Scientist: The target is an ArnR1-like winged helix-turn-helix domain-containing protein from the Asgard group.

Target sequence: MAKIDLIRRPSLISPRHLLRYIFFTEMQVEQASKILNTIMKNDGVVKDIDWEKFVLSSRGLYVKVMRKLRDVGLVEKRMGEFRIVEDFSKAMTKLADYWSQIVKSYAEGDRSIEF

Starting minibinder sequence: SKNMTPEERDRFRKPHALEKVFFNMLFDQIIAGLDDPELARSIRRVLQAFDELEDLSEQEKEELKASIRDLGRRLPPIEAKIALAMMLKMIDMS

This is the structural model for those sequences.
């Protein structure tokens, strides 16, 4: 099903391609890329007071994009520091497993599934 | 009193954010199998509006639901129909 197709996609998909599933505009993708690259270039951590290092074009774009990166679990802010975290990967795995169960139950004729 | 830790609050703060990304991936696969550019554009418009669900007015939410129901009638795959039904429920809960 969809989970199997996503898992079997080539591992050569660039990190930028992943961001296009999260963000709808190229400017948002570029802003997200700058945030992630800046954290990686600073030994995996950037202090909150240095937030201007993340800004691509405007503060508003930065705020919106950073909120989404945190909401999906790619970035965390803890004790005044921004870091890249694995929460997104773990959560997507659980969601894909749950989805596979829903589709399987429905294909077997179980119409009692409620959302 | 038994309060959630900051880590626990972060974990549960935006549950819909992950579902939105998952649906984007699922429908990207469905669009790739379509030979219907108008339908693909309609799907993408729905996904974009759903991404901003928390910012929609009640009228915009009703318009989004109508678009989702129309897609449900037009899209053959069962995975698409299930995902669209989930999106309708998430809009009603918003």
């Amino acid at each position: 099903m969809a989970k199997i197709d996503l898992i079997r996609r080539p591992s050569l998909i660039s990190p930028r391609h992943l961001l296009r599933y999260i963000f709808f505009t190229e400017m948002q993708v570029e802003q997200a890329s700058k945030i992630l690259n800046t954290i990686m270039k600073n030994d995996g951590v950037v202090k909150d007071i240095d937030w201007e290092k993340f800004v691509l074009s405007s503060r508003g774009l930065y705020v919106k994009v950073m909120r989404k990166l945190r909401d999906v679990g790619l970035v965390e802010k803890r004790m005044g520091e921004f870091r890249i975290v694995e929460d997104f990967s773990k959560a997507m795995t659980k969601l894909a497993d749950y989805w596979s169960q829903i589709v399987k139950s429905y294909a077997e004729g179980d119409r009692s599934i409620e959302f | 009193s038994k309060n959630m830790t900051p880590e626990e609050r972060d974990r549960f703060r935006k549950p819909h954010a992950l579902e939105k990304v998952f649906f984007n991936m699922l429908f990207d696969q469905i669009i790739a199998g379509l030979d219907d550019p108008e339908l693909a554009r309609s799907i993408r418009r729905v996904l974009q509006a759903f991404d901003e669900l928390e910012d929609l007015s009640e009228q915009e939410k009703e318009e989004l639901k109508a678009s989702i129901r129309d897609l449900g009638r037009r899209l053959p795959p069962i995975e698409a129909k299930i995902a669209l039904a989930m999106m309708l429920k998430m809009i009603d809960m918003s």

Colleague: Every structure and binding effect here is a model's prediction, not an experimental finding.

Scientist: What does F22V+I78F do to the binder?

Colleague: It underperforms the starting design in silico. The binder's F22, on helix 1, lies against the target's M92, L95, A96 and W99, and its I78, on helix 4, meets the target's Y106. The variant has no reliable placement, so its contacts are unknown. Valine may be too small for that hydrophobic patch, but either substitution could be responsible.

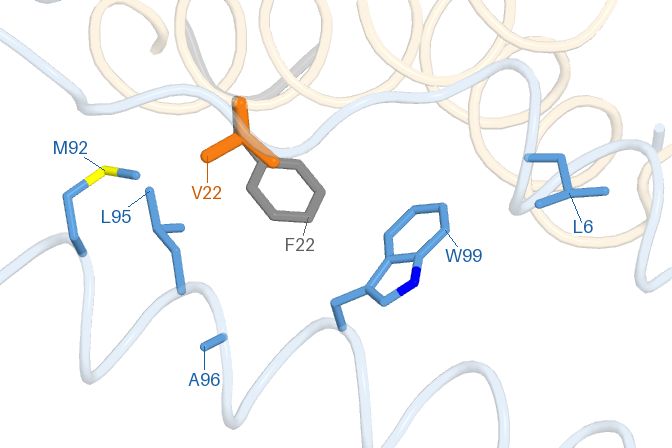
F22V is shown near the target's M92, L95, A96 and W99, with the old side chain gray, the new one orange and target residues blue. These views use one predicted model apiece and draw its polar contacts as dashes; the discussion ignores those that don't recur across predictions.

Scientist: And F22L by itself?

Colleague: That is inferior by the score, and its binding position is again uncertain. Leucine is hydrophobic but lacks phenylalanine's broad, flat face. I infer that the target's patch from M92 to W99 needs a side chain with that size or shape.

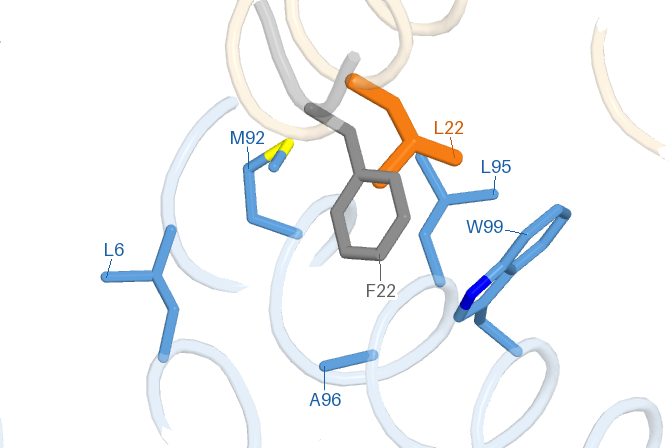
F22L is shown with the target's L6, M92, L95, A96 and W99.

Scientist: How does D51L fare?

Colleague: It is predicted to destabilize the complex severely. D51, on the binder's helix 2, rests against the target's F24 and forms a salt bridge with its K68. No dependable arrangement emerges for the variant, but leucine cannot pair with a lysine's charge, which may account for the loss.

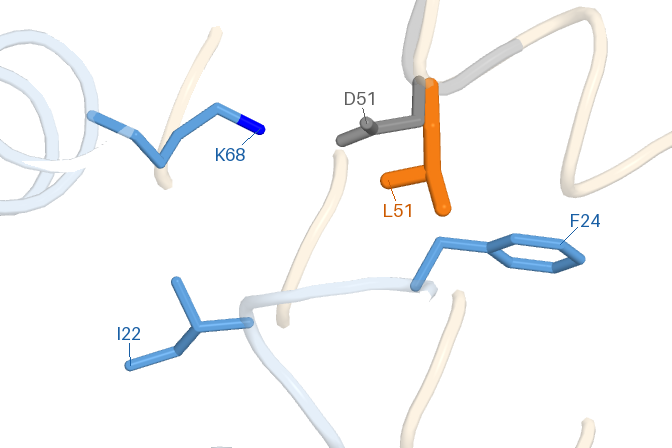
D51L is shown with the target's I22, F24 and K68.

Scientist: What about D51Q, which stays polar?

Colleague: It underperforms in silico. The glutamine only grazes the target's F24 and K68, and the salt bridge is gone. Polarity alone seems a poor substitute for a negative charge here.

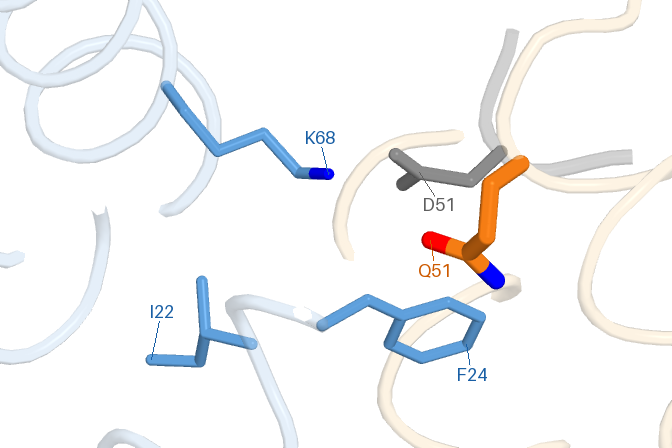
D51Q is shown with the target's I22, F24 and K68.

Scientist: What happens with F22L+D51S?

Colleague: The pair is far inferior by the score, with no trustworthy placement. It gives up both the ring beside the target's W99 and the charge facing its K68. The drop exceeds that of F22L alone, suggesting that the serine adds a cost. The starting sequence remains the working design.

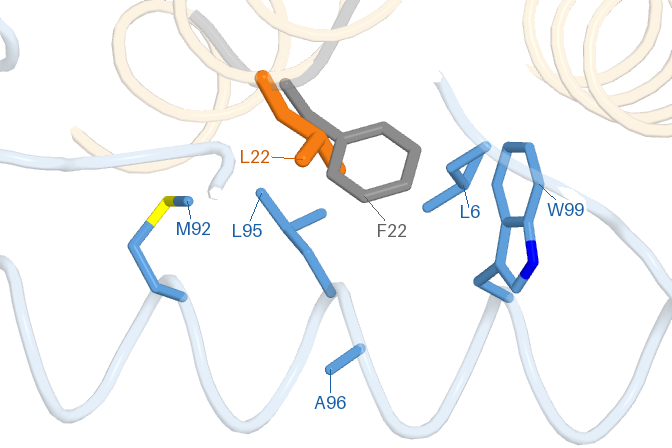
F22L, one of the two substitutions, is shown with the target's M92, L95, A96 and W99.

Scientist: And F22N+A83W?

Colleague: The model predicts strong destabilization of the complex and cannot settle on a position for the binder. Both original residues contact the target's W99, F22 from helix 1 and A83 from helix 4. Asparagine is polar for such a greasy site, and tryptophan may overcrowd the space alanine occupies, though this round cannot separate those effects.

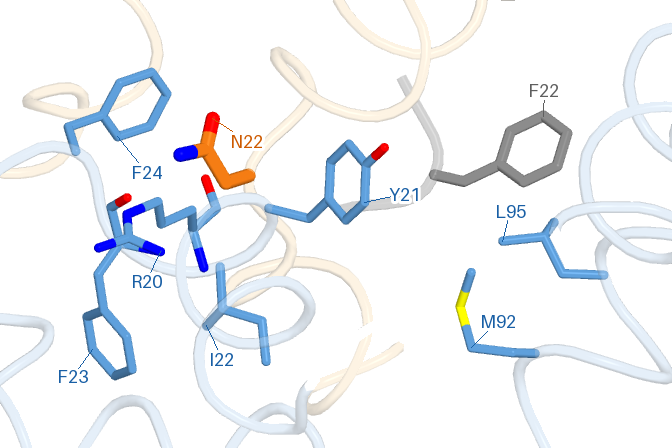
F22N is shown near the target's Y21, I22, M92 and L95, with the variant laid onto the earlier design's pose.

Scientist: What does A17I do?

Colleague: It outperforms the working design in silico and is carried forward. On the binder's helix 1, A17 touches only the target's D71, whereas isoleucine also reaches K68 and V72. The larger side chain plausibly buries more nonpolar surface against that target helix.

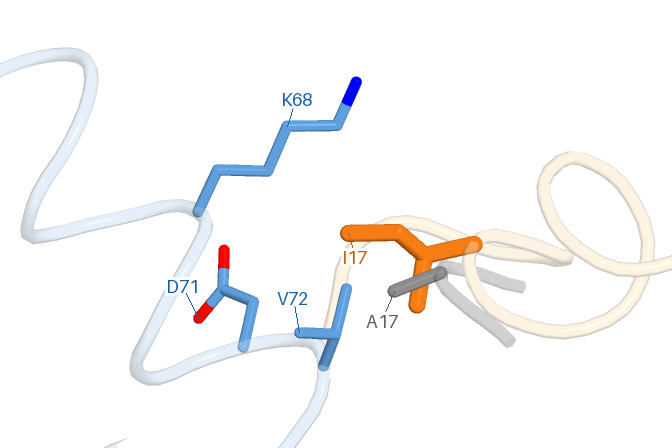
A17I is shown with the target's K68, D71 and V72.

Scientist: How about L18N+M86F?

Colleague: The pair is about level by the score, so it is not kept. The binder's L18 contacts the target's V72, F88 and A91. Asparagine instead hydrogen-bonds to the V72 backbone and lies against A91 and M92. On the binder's helix 4, M86F exchanges the target's W99 for Y98 while retaining F115.

The binder also moves. Its E19, F22 and F23 gain the target's L95, I7 and W99, respectively, while its L47 leaves F24 and its E79 leaves W99. These gains and losses may cancel.

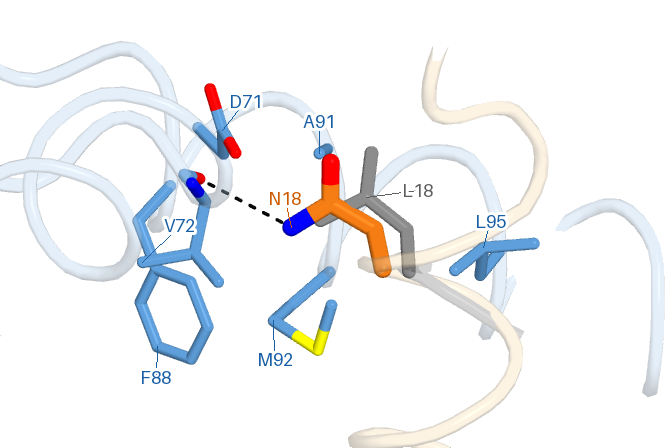
L18N is shown with the target's V72, F88, A91 and M92.

Scientist: Does K14R change anything?

Colleague: Predicted stability is essentially unchanged, and lysine stays. In this working design, K14 on the binder's helix 1 has no consistent target partner, and arginine merely brushes the target's D71. Both are long and positive, and neither seems to contribute much.

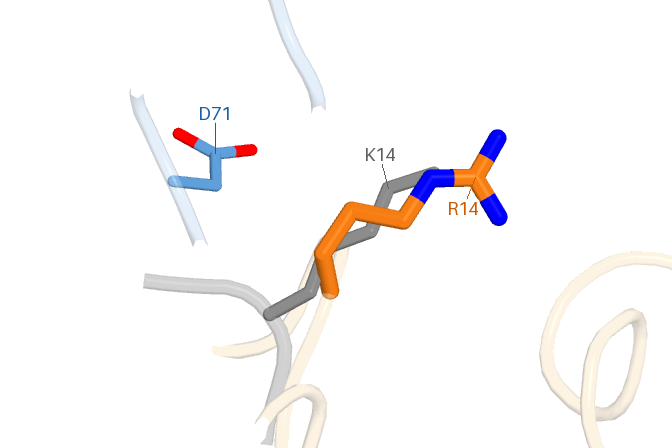
K14R is shown with the target's D71.

Scientist: What about I82F?

Colleague: It is predicted to destabilize the complex. On the binder's helix 4, both isoleucine and phenylalanine meet the target's W99, V103, Y106 and F115, so the contacts don't explain the loss. The binder does reposition, bringing its E19 against the target's L95, which may mean the ring is awkward to accommodate.

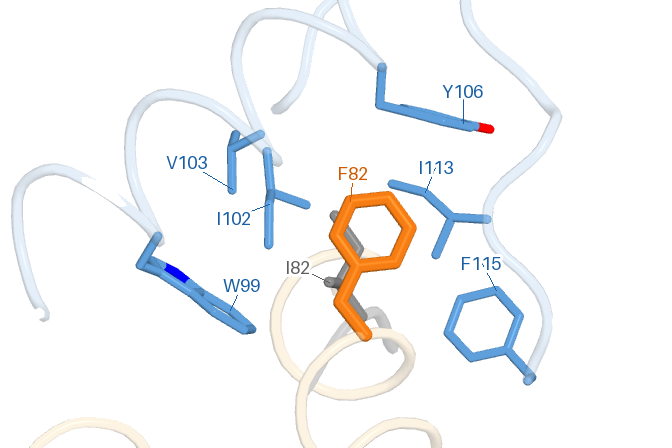
I82F is shown with the target's W99, V103, Y106 and F115.

Scientist: And V21I?

Colleague: It underperforms badly in silico. The binder's V21, on helix 1, nestles among the target's Y21, I22 and F88. Isoleucine adds just one carbon, yet the variant has no convincing placement. My inference is that valine already fills the available space.

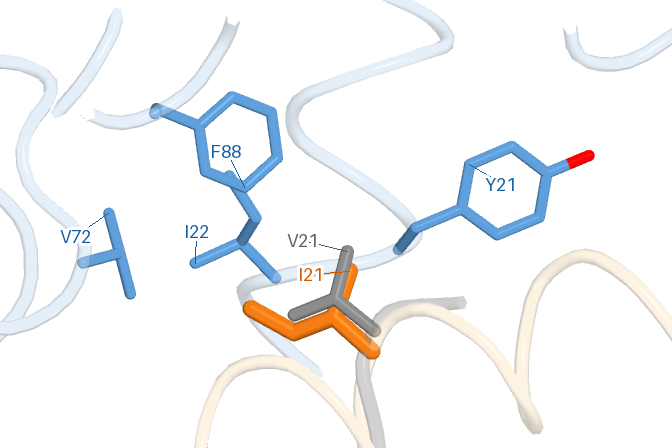
V21I is shown with the target's Y21, I22, V72 and F88.

Scientist: How does M25L+I78S turn out?

Colleague: It is inferior to the working design by the score. The binder's M25, on helix 1, spans the target's Y21 and M92, while the shorter, branched leucine keeps only Y21. Serine at binder position 78 loses isoleucine's contact with the target's Y106, and the binder sits differently. Both substitutions remove hydrophobic contact, so either may contribute.

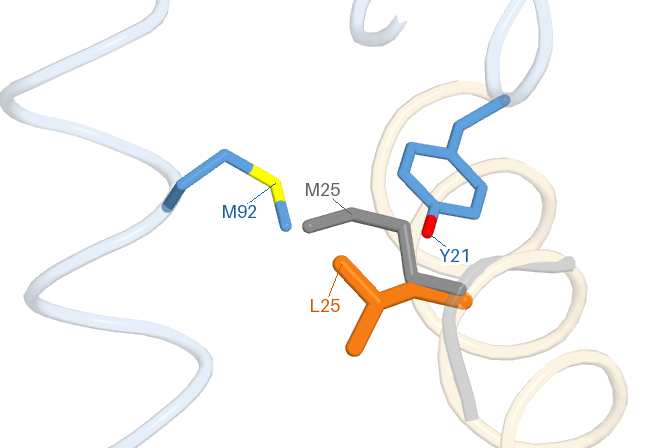
M25L is shown with the target's Y21 and M92.

Scientist: What do you get with E19F+G72A?

Colleague: The pair is predicted to stabilize the complex, and both substitutions join A17I in the working design. On the binder's helix 1, E19 only skims the target's L95, while phenylalanine lies against L95 and Y98. On helix 3, G72 has no lasting target contact, while alanine reaches the target's F115.

As the binder resettles, its F22, F23 and M25 gain the target's I4, W99 and I7, respectively. Its I17 loses K68, F22 loses A96 and L47 loses F24. Covering more hydrophobic surface is a likely explanation, but neither substitution can take sole credit.

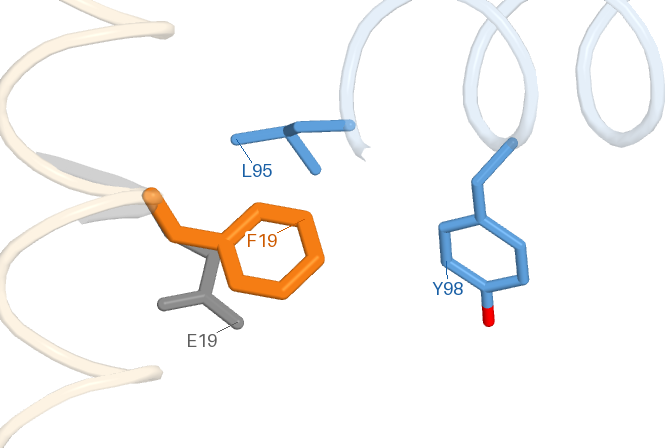
E19F is shown with the target's L95 and Y98.

Scientist: And M25L+D51Q on that background?

Colleague: By the score, it is greatly inferior. The binder's M25 now reaches the target's I7, Y21 and M92, and leucine again retains just Y21. Glutamine at binder position 51 stays against the target's F24 but forfeits the K68 salt bridge. The binder's Q29 also leaves the target's K3, and its E79 loses a hydrogen bond to W99. D51Q carries a cost alone in the earlier round, so it probably contributes here, while leucine's share is uncertain.

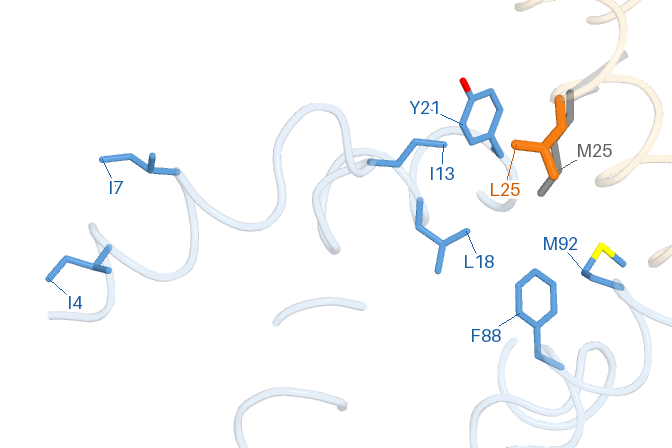
M25L is shown with the target's I7, Y21 and M92.

Scientist: What is the result of I17R+D28E?

Colleague: It underperforms the working design by a wide margin in silico. The binder's I17 contacts the target's D71 and V72. Arginine forms a salt bridge with D71, but abandons V72 and brings its positive charge close to K68. Further along helix 1, D28 hydrogen-bonds to the target's Y21, whereas the longer glutamate touches Y21 without that bond.

Elsewhere, the binder's L47 and M86 gain the target's F24 and F115, but its Q29, A72 and E79 lose interactions with K3, F115 and W99. Charge repulsion and the missing hydrogen bond to Y21 are both plausible causes. A new salt bridge does not guarantee a predicted gain.

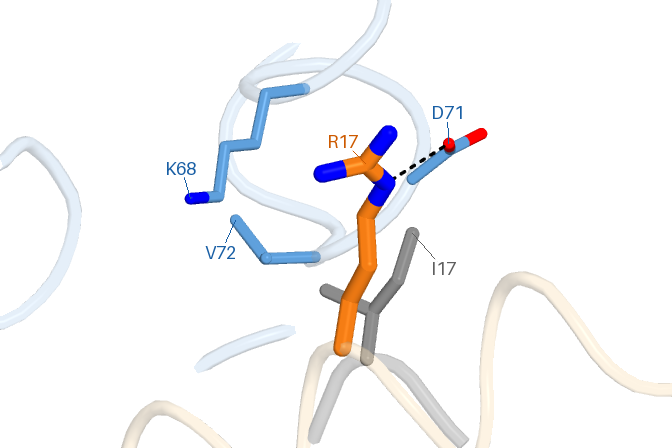
I17R is shown with the target's K68, D71 and V72.

Scientist: What about I17A+L18R?

Colleague: This pair is superior by the score and is carried forward. Binder position 17 returns to alanine, touching only the target's D71. Arginine at binder position 18 gives up leucine's contact with the target's F88, keeps V72 and A91, adds M92, and hydrogen-bonds to the backbone of D71 and V72. The binder's F22 trades the target's M92 for A96, and its L47 regains F24.

Arginine's long stem can cover nonpolar surface while its tip donates hydrogen bonds to backbone carbonyls. Since isoleucine beats alanine at position 17 beside leucine, the best size there may depend on its neighbor, though neither substitution is isolated here.

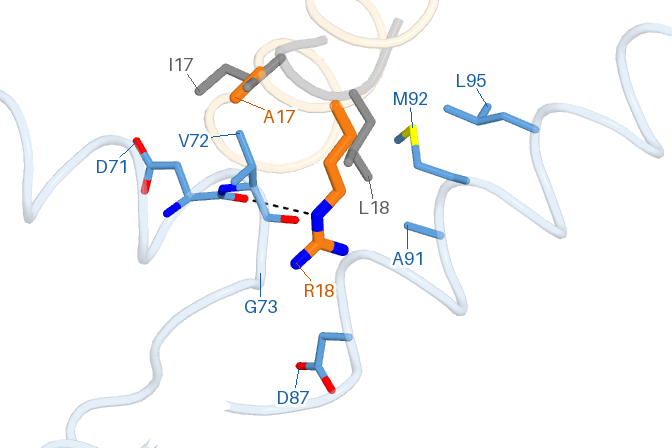
L18R and I17A are shown with the target's D71, V72, A91 and M92.

Scientist: How does K14R behave in this setting?

Colleague: It performs about equally in silico and is not adopted. Lysine and arginine both rest against the target's D71, so the exchange offers the binder no new partner.

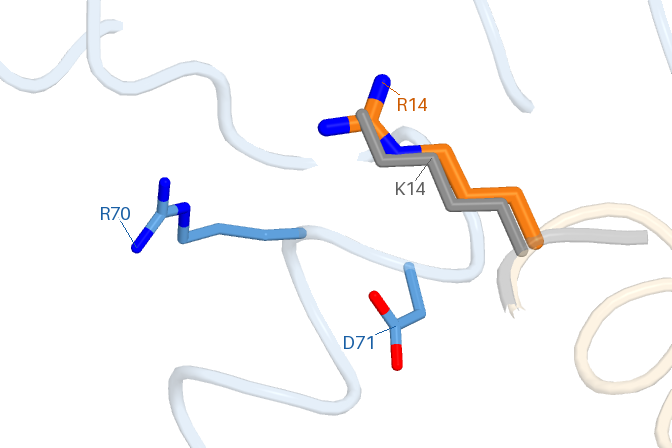
K14R is shown with the target's R70 and D71.

Scientist: And I78R?

Colleague: There is no clear predicted change in stability, so isoleucine remains. The binder's I78 now makes only glancing contact with the target's I113, while arginine hydrogen-bonds to the backbone of Y106. That bond may simply offset the cost of restraining a flexible side chain and displacing water.

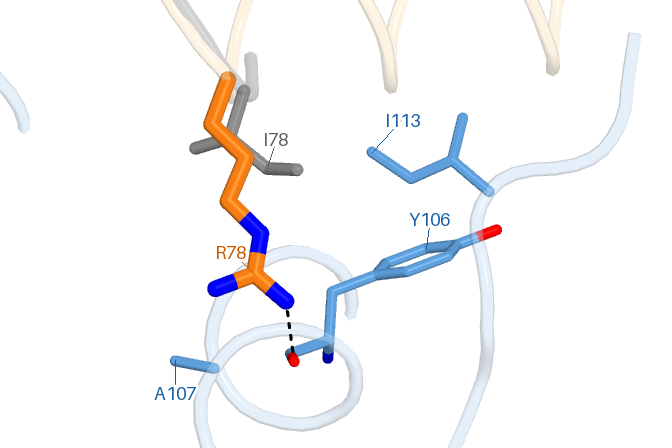
I78R is shown with the target's Y106, A107 and I113.

Scientist: Which design is best overall?

Colleague: The one carrying L18R+E19F+G72A, with position 17 back at its original alanine. It far outperforms the starting design in silico, and its interface is predicted with confidence.

Final sequence: SKNMTPEERDRFRKPHARFKVFFNMLFDQIIAGLDDPELARSIRRVLQAFDELEDLSEQEKEELKASIRDLARRLPPIEAKIALAMMLKMIDMS

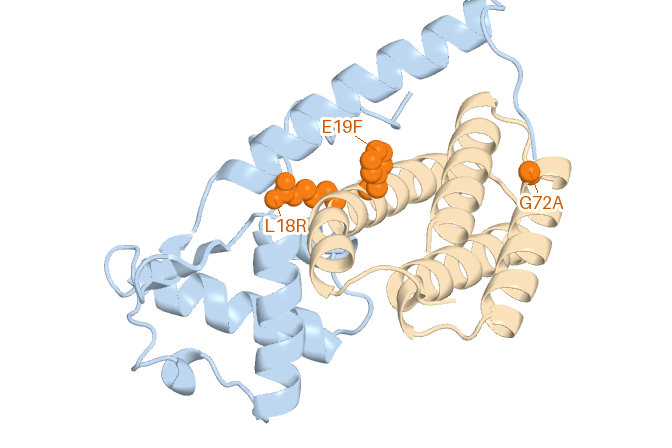
The whole final complex is shown with the target pale blue, the binder pale orange and the side chains that differ from the start as orange spheres.

Scientist: So what does this target want from a binder?

Colleague: The predictions favor hydrophobic coverage with precise sizes. On the binder's helix 1, that means phenylalanine at 22 against the target's L95, A96 and W99, and valine at 21 among Y21, I22 and F88. On helix 4, it means isoleucine at 82 against W99, V103 and Y106. With evidence only from paired substitutions, they also favor phenylalanine at binder position 19 over the target's L95, methionine at 25 reaching I7 and Y21, and alanine at 72 beside F115.

Around that core, the favored polar anchors are the binder's D51 opposite the target's K68 and, less directly supported, its R18 at the D71 and V72 backbone and its D28 at Y21. Binder positions 14 and 78 tolerate arginine without a predicted gain. The predictions argue against shrinking the binder's F22, enlarging its V21 or I82, and neutralizing its D51, and they suggest caution with positive charge near the target's K68.